# Shaping a nanobody against a DUF3572 protein

The target was a small DUF3572 domain-containing protein from the bacterium Methylocapsa. Its modeled binding site was mostly helical, a patch of nonpolar side chains with several acidic residues around it.

Target sequence: MENGSSPISRSKSSPLTKEAAESIAIDVLTFIGAERVRLERFMTLSGLTPEGLRAAAEESGFLAAVLDHLAADEPMLLAFAANGGHDPSIVARARERLAPTTDDR

Starting nanobody (VHH): QVQLQESGGGLVQAGGSLRLSCAASGSIFKIVKMGWYRQAPGKQRELVAAITTFDLKHYANSVKGRFTISRDNAANTVYLQMNSLKPEDTAVYYCNVKVQDRGGVINNYWGQGTQVTVSS

The predicted pose of the binder on its target:
């Protein structure tokens, strides 16, 4: 059975507000930052130092990048959703709301 | 068990200022997020501002430049300085605190809410 690493699919639920999507992204950042291993992986994969993280966090695309990081790690995505009482689709819904970084069209 | 004590709401004229406070007490191993949400009648609760374990601050676009979030780590207290208030800022404001326990589980706590009313 082939399940290539597909992009996060859209949910059938109502679209999130921008504020709700940002709230989800902040909670993801909190979840990643609460565990040293998760944080170290995020920093390494993003090419960030602790000093550079503050500057990166001020960029308009930062929260989308946080969601993309989680979406690329299905076990961590499922752990996040279980911890917060969310349907796992919430991450894809939040990411969609914070577009436009998915548009290669 | 964590208790949150909110204060600082009220009625203010447009253009005025208010400062909200929220103090967390109880069995606190590690606070990993402190923030403020608001809910206006007929609307969904929305994030206003948050501060994470790295002292990273995030603001909703509608409040950037007008609101400032800060915290006092020794007192486990988060503040929201709200300047240049607009009628659109009228809402119940809720403190939100996330606390990680020694087992690594993140528990979510909400304040009771404090009314902020901005008259024109």
């Amino acid at each position: 059975m082939e399940n290539g690493s597909s992009p996060i699919s859209r949910s059938k639920s109502s679209p999130l507000t921008k504020e709700a999507a940002e709230s989800i992204a902040i909670d993801v950042l909190t979840f990643i930052g609460a565990e040293r291993v998760r944080l170290e992986r995020f920093m390494t994969l993003s090419g960030l130092t602790p000093e550079g993280l503050r500057a990166a966090a001020e960029e308009s695309g930062f929260l989308a990048a946080v969601l993309d990081h989680l979406a690329a790690d299905e076990p961590m995505l499922l752990a996040f959703a279980a911890n917060g009482g969310h349907d796992p689709s919430i991450v894809a819904r939040a990411r969609e709301r914070l577009a436009p970084t998915t548009d290669d069209r | 068990q964590v208790q949150l004590q909110e204060s600082g709401g009220g009625l203010v004229q447009a253009g005025g200022s208010l400062r909200l406070s929220c103090a967390a007490s109880g069995s606190i191993f590690k606070i990993v997020k402190m923030g403020w949400y608001r809910q206006a009648p007929g609307k969904q609760r929305e994030l206003v501002a948050a501060i994470t374990t790295f002292d990273l601050k995030h603001y909703a676009n509608s409040v950037k430049g007008r609101f400032t979030i800060s915290r006092d780590n020794a007192a486990n207290t988060v503040y929201l300085q709200m300047n240049s208030l607009k009628p659109e800022d009228t809402a119940v404001y809720y403190c939100n605190v996330k606390v990680q326990d020694r087992g690594g589980v993140i528990n979510n706590y909400w304040g009771q809410g404090t009314q902020v009313t901005v008259s024109s």

All structures and binding effects here are computational estimates, and none has been checked by experiment. Residues are numbered sequentially along each chain, without an antibody numbering scheme.

In the starting model, the binder's CDR2 loop covered target Leu39, Leu53, Arg54 and Ala57. CDR1 lay over target Ile26 and Thr30, CDR3 reached Asp27, Phe31 and Ala34, and the framework met Glu19 and Ser23. A script made each variant by swapping residues in the running best, which at first was the starting nanobody.

## CDR3, CDR2 and the lysines facing target Asp27

I106V, in CDR3, was predicted to bind far more weakly. Binder Ile106 had rested against target Phe31, and with valine the nanobody could not be placed reliably. Valine is one carbon smaller, so lost reach is a plausible cause, though there were no dependable new contacts to confirm it.

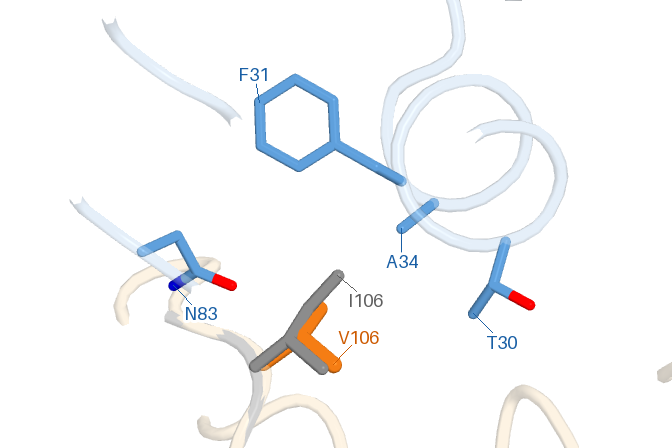
I106V is laid onto the earlier design's pose, with the old side chain gray, the new one orange, and target Thr30, Phe31, Ala34 and Asn83 blue. Dashes in these pictures mark polar contacts in a single prediction; some don't hold up in repeat predictions, and the text doesn't count them.

The L56Y/I106T variant was computed to be unfavorable. Binder Leu56, in CDR2, had nestled against target Leu53, Arg54 and Ala57. This variant put a large ring there and a small polar residue at the position facing target Phe31. Its binding geometry was uncertain, and neither swap could be singled out.

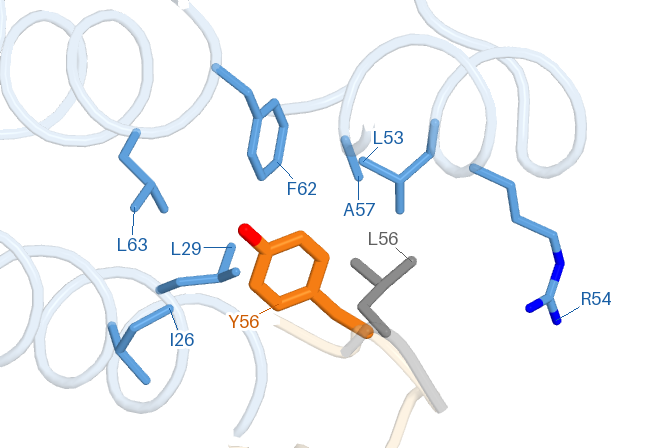
L56Y is shown among target Leu29, Leu53, Arg54, Ala57 and Phe62.

With K33A/L56I, predicted binding became much tighter, and the variant became the running best. In CDR1, Ala33 kept the lysine's contact with target Thr30 but gave up Ile26 and a salt bridge to Asp27. Binder Lys98 still paired with that aspartate, while its packing moved to target Thr30. Binder Ile56 retained only target Leu53 in this model. Perhaps a second lysine near Asp27 had been more crowding than help, but the contacts did not reveal which swap mattered.

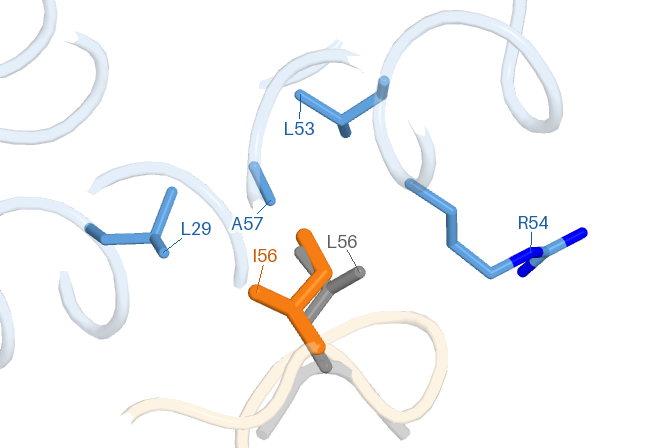
L56I appears beside target Leu29, Leu53, Arg54 and Ala57.

K98Q/V105T, both in CDR3, was computed to be strongly unfavorable. Binder Gln98 replaced the salt bridge to target Asp27 with a hydrogen bond, while position 105 only grazed target Asn83 before and after. Binder Thr53 also lost touch with target Gly33. Losing the charge pair is the likelier explanation, although it was not isolated here.

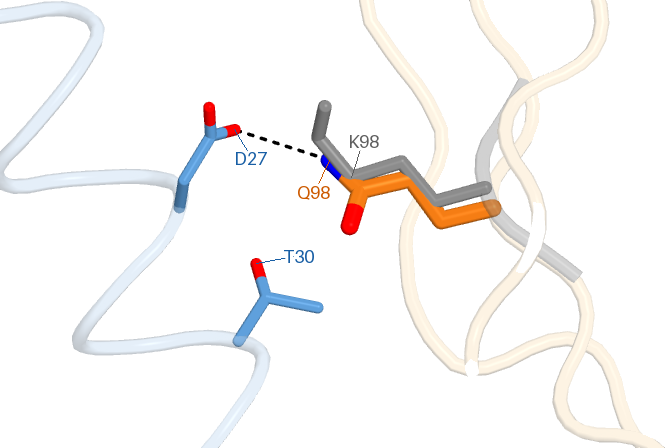
K98Q is drawn with target Asp27 and Thr30.

## The nonpolar patch under CDR2 and its polar neighbors

F54L/N108S was predicted to bind more tightly, and both swaps were carried forward. In CDR2, Leu54 preserved the phenylalanine's contact with target Leu39 and its backbone hydrogen bond to Arg54, and also reached Pro50. Binder position 108, in CDR3, had no lasting contact in either form, and binder Lys98 drew away from target Thr30. Leucine may have fitted this nonpolar corner more easily than a rigid ring.

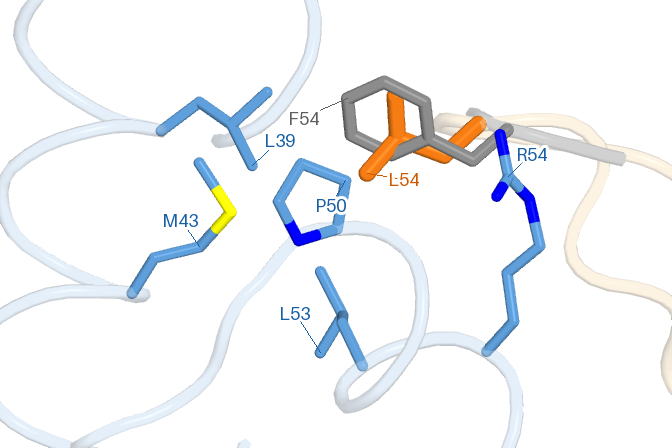
F54L is shown near target Leu39, Pro50, Leu53 and Arg54.

For T52S/I56L, in CDR2, the prediction was much weaker binding. Binder Thr52 had leaned on target Leu29 and hydrogen-bonded to Thr30, whereas serine only brushed them. In the running best's model, binder Ile56 touched target Leu29, Leu53, Arg54 and Ala57, but leucine missed both target leucines. Either loss of packing could have contributed.

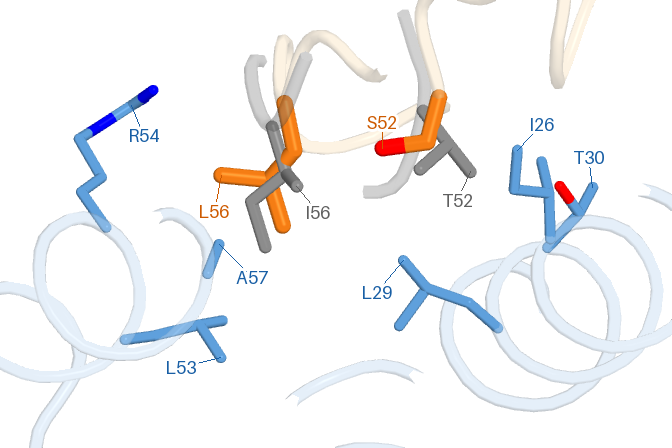
T52S and I56L appear with target Leu29, Thr30, Leu53, Arg54 and Ala57.

Restoring the ring with L54F was computed to be unfavorable. Binder Phe54 made the same contacts as leucine with target Leu39, Pro50 and Arg54, and binder Ala50 gained target Ile26, so the contacts did not explain the decline. The single swap did support leucine as a contributor to the earlier gain.

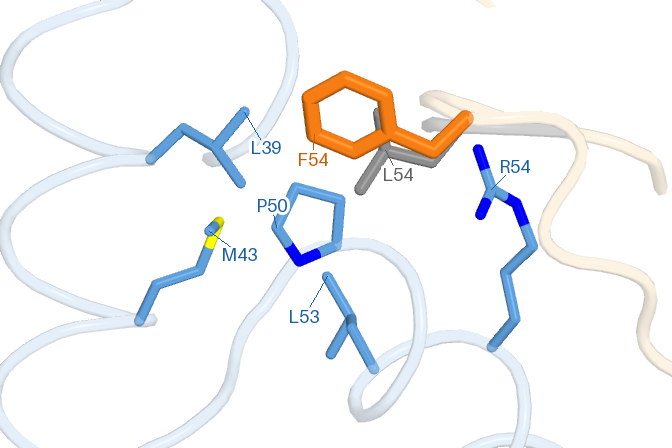
L54F is drawn beside target Leu39, Pro50 and Arg54.

K98H was predicted to weaken binding. The binder's salt bridge to target Asp27 gave way to glancing contact with Asp27 and Thr30, and binder Thr52 slipped off target Leu29. Histidine is shorter than lysine and usually neutral, which suggests that this position needed a positive charge with some reach.

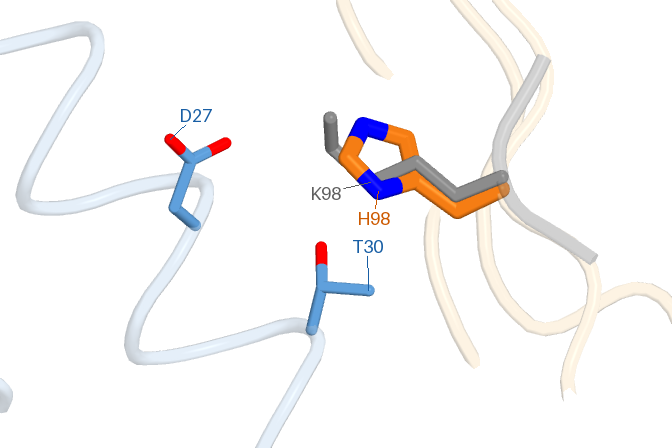
K98H is shown opposite target Asp27 and Thr30.

The computed effect of L54W/Q100N was strongly unfavorable. Binder Trp54 left target Pro50 and spread across Leu29, Gly33, Leu39 and Leu53. In CDR3, the shorter Asn100 traded a hydrogen bond to target Glu35 for packing and a hydrogen bond at the backbone of Ala34. Broader contact did not help, perhaps because the ring was too bulky or the Glu35 bond was valuable.

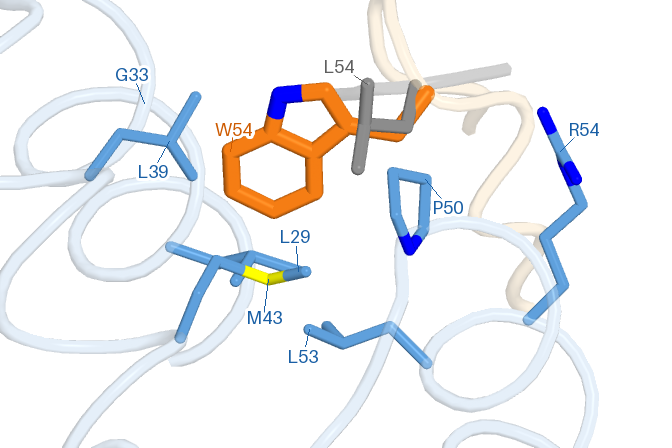
L54W appears among target Leu29, Gly33, Leu39, Pro50 and Leu53.

T53I/I106F was predicted to bind far more weakly. Binder Thr53, in CDR2, had hydrogen-bonded to the backbone of target Leu29 and sat against Leu29, Gly33 and Leu39. Isoleucine, which lacks the hydroxyl, merely skimmed Gly33. Binder Phe106 kept target Phe31 and added packing with Thr30, Ala34 and Asn83. Either swap could have been costly.

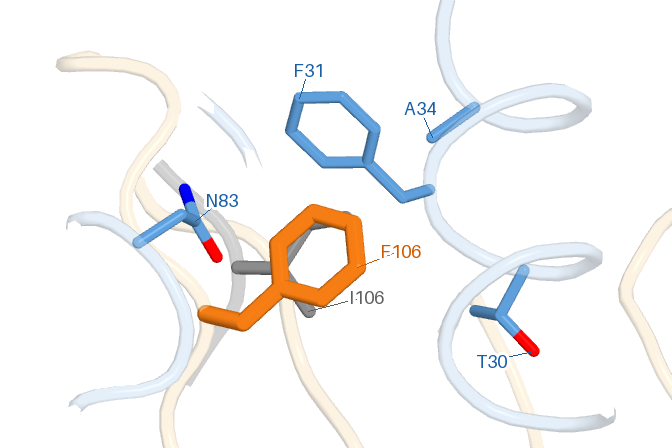
I106F is shown with target Thr30, Phe31, Ala34 and Asn83.

On its own, I56R was computed to be highly unfavorable. No trustworthy arrangement of the complex emerged. Binder Ile56 had touched target Leu29, Leu53, Arg54 and Ala57, and a long, positive side chain probably suited neither the leucines nor the neighboring arginine.

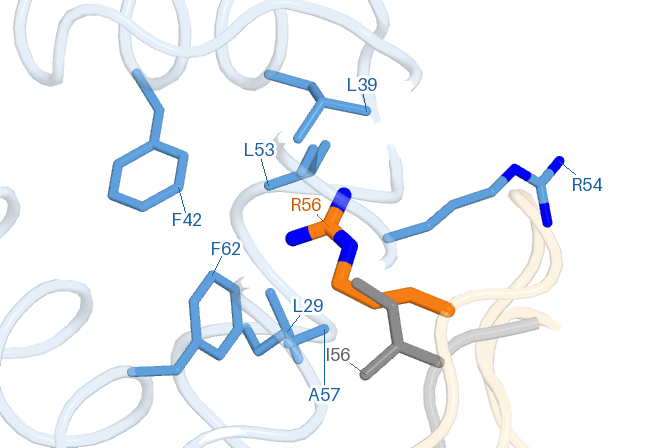
I56R is drawn among target Leu29, Leu53, Arg54 and Ala57.

Predicted binding also fell sharply with I56V/Q100E. Valine shortened the binder's reach into the same nonpolar patch, and glutamate put a negative charge where binder Gln100 had bonded to target Glu35. Poorer packing and repulsion are both plausible, but the modeled placement was too uncertain to tell.

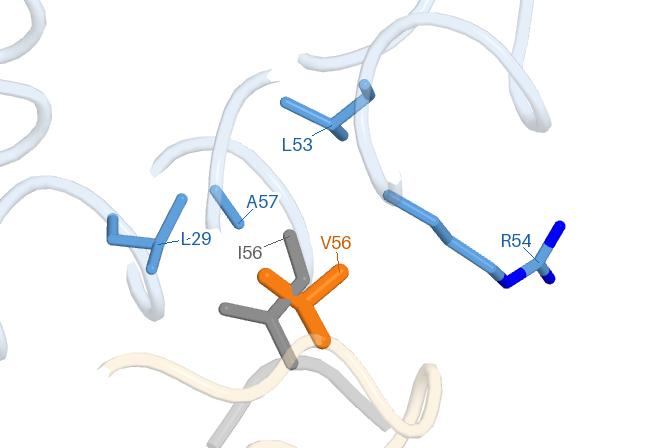
I56V appears next to target Leu29, Leu53, Arg54 and Ala57.

## Around target Ala34 and the neighboring helix

T52N/Q100H was computed to be very unfavorable. It replaced the binder's hydrogen-bond partners for target Thr30 and Glu35, and put a more polar side chain at the position beside target Leu29. The model did not settle on a reliable binding mode, leaving each swap's role open.

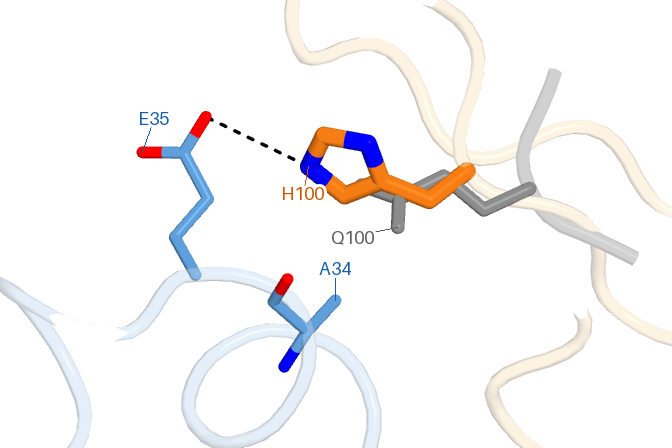
Q100H is shown beside target Ala34 and Glu35.

I106F alone was predicted to bind much more weakly. The ring kept target Phe31 and the backbone hydrogen bond to Asn83 and added Thr30 and Ala34, while binder Ile56 lost target Ala57. Taken with the valine result, this suggests a space that matched isoleucine's size and shape.

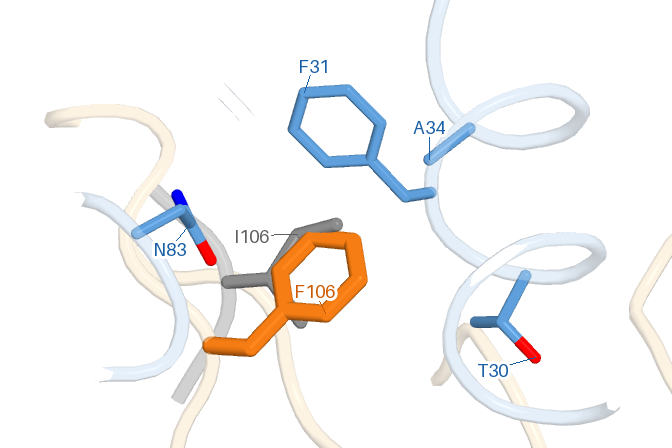
I106F is drawn against target Thr30, Phe31, Ala34 and Asn83.

The CDR1 swap K30R was computed to be favorable and joined the running best. Binder Lys30 had hardly reached target Ala34, whereas arginine hydrogen-bonded to its backbone. Binder Leu54 shifted its packing from target Leu39 to Arg54, and binder Ile56 lost target Leu53. Arginine's longer reach and branched hydrogen-bond donor group probably made the new bond possible.

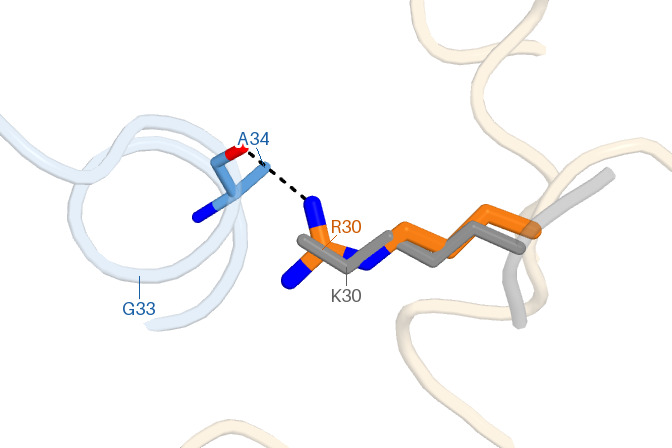
K30R appears near target Gly33 and Ala34.

Tried in this new background, L54F was predicted to bind far more weakly. The ring touched only target Leu39, giving up Pro50, Leu53 and Arg54, including the backbone hydrogen bond. Binder Thr52 and Thr53 also lost their hydrogen bonds to target Thr30 and Leu29, so the extra bulk seems to have unsettled CDR2.

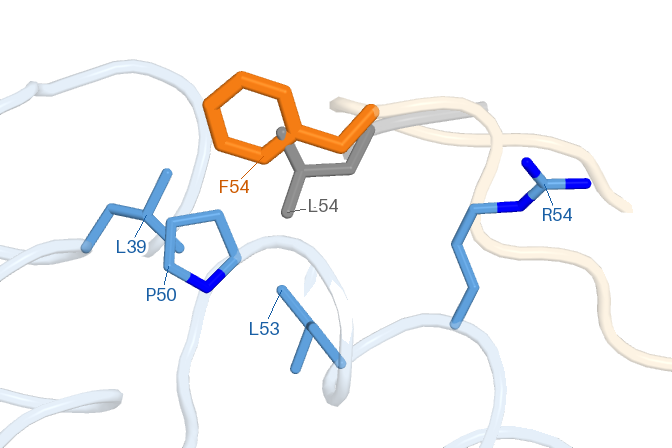
L54F is shown with target Leu39, Pro50, Leu53 and Arg54.

T53S/I56L carried a large computed penalty. Binder Ser53 kept none of threonine's contacts with target Leu29, Gly33 and Leu39, although binder Leu56 held its neighbors and added target Leu53. The backbone hydrogen bond to target Arg54 passed from binder Leu54 to Asp55, which also formed a salt bridge, and binder Thr52 lost its bond to target Thr30. Threonine's methyl group may have helped seat the loop at position 53, but the paired swap prevents a firm conclusion.

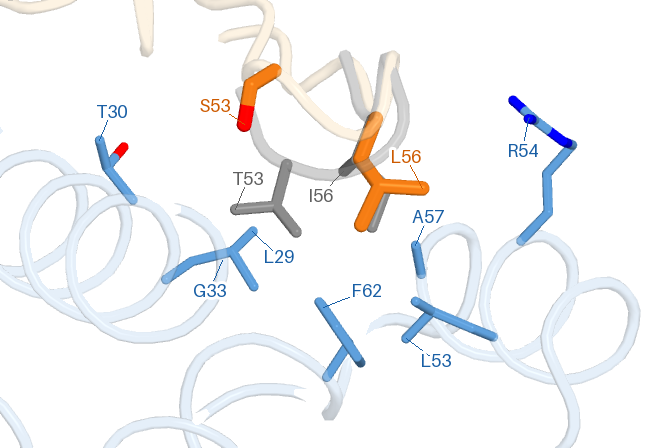
T53S and I56L appear among target Leu29, Thr30, Gly33, Leu53 and Arg54.

In CDR3, V105P/I106T was computed to be strongly unfavorable. Binder Pro105, like valine, only skirted target Asn83, while Thr106 lost isoleucine's packing with target Phe31 and Ala34. The hydrogen bonds from binder Thr52 and Thr53 disappeared too. Reduced nonpolar surface or proline's constrained backbone could have been responsible.

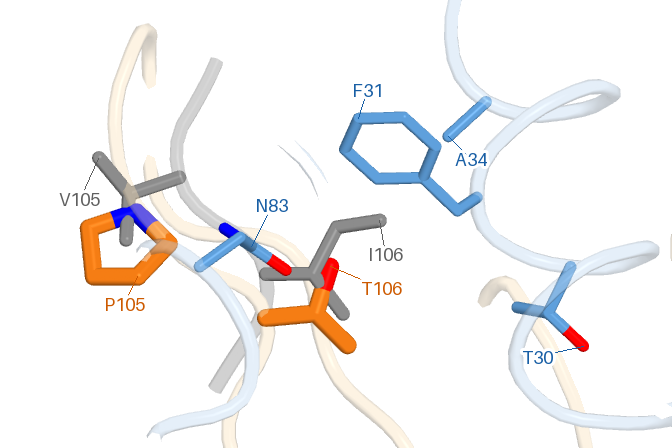
V105P and I106T are drawn with target Thr30, Phe31, Ala34 and Asn83.

T52L was predicted to bind more tightly and became the running best. Binder Leu52 gave up contact with target Ile26 and the hydrogen bond to Thr30, and lay against Leu29 and Thr30. The nanobody shifted, bringing its Val32 to target Ala34 and its framework Gln44 to target Thr17 and Glu19. Binder Tyr37 and Leu47 left target Ser23, and binder Thr53 lost its bond to target Leu29. Nonpolar packing in the new orientation apparently outweighed the lost hydrogen bonds.

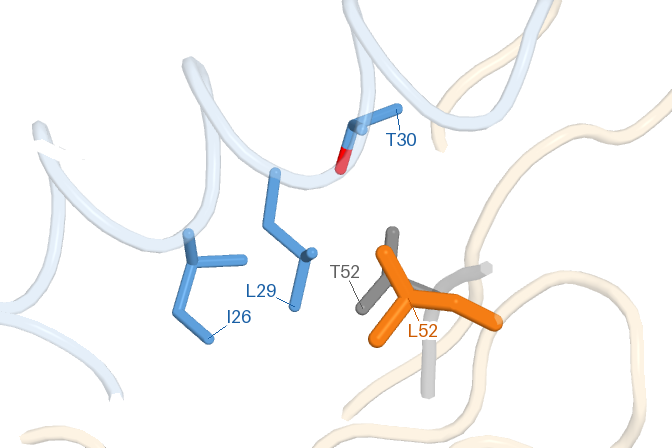
T52L is shown beside target Ile26, Leu29 and Thr30.

## The whole interface

The best design overall carried K30R/K33A/T52L/F54L/L56I/N108S. It was predicted to bind far more tightly than the start, with a confidently modeled interface.

Final sequence: QVQLQESGGGLVQAGGSLRLSCAASGSIFRIVAMGWYRQAPGKQRELVAAILTLDIKHYANSVKGRFTISRDNAANTVYLQMNSLKPEDTAVYYCNVKVQDRGGVINSYWGQGTQVTVSS

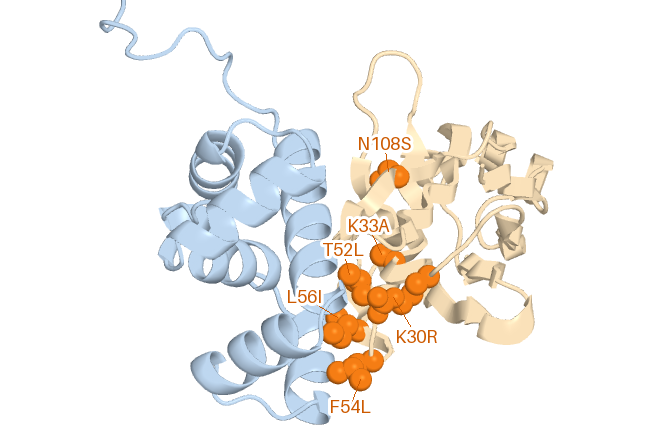
The final complex shows the target in pale blue and the binder in pale orange, with side chains that differ from the start as orange spheres.

The predictions favor medium-sized aliphatic side chains in CDR2: Leu52 against target Leu29 and Thr30, Leu54 against target Leu39 with a backbone bond to Arg54, and Ile56 against target Leu53. They also favor keeping binder Thr53 by target Gly33 and a small Ala33 over target Thr30, although these choices, like isoleucine over leucine at 56, were tested only in paired swaps.

In CDR3, they favor Ile106 against target Phe31, a positive Lys98 for target Asp27 and, less certainly, a neutral Gln100 for target Glu35. Arginine is preferred at binder position 30, though its bond to target Ala34 was not among the final contacts.

The predictions argue against aromatic rings at binder positions 54 and 106, a smaller residue at 106, arginine at 56 and loss of the charge at 98. On this surface, they favor a well-matched shape over a larger side chain that touches more of the target.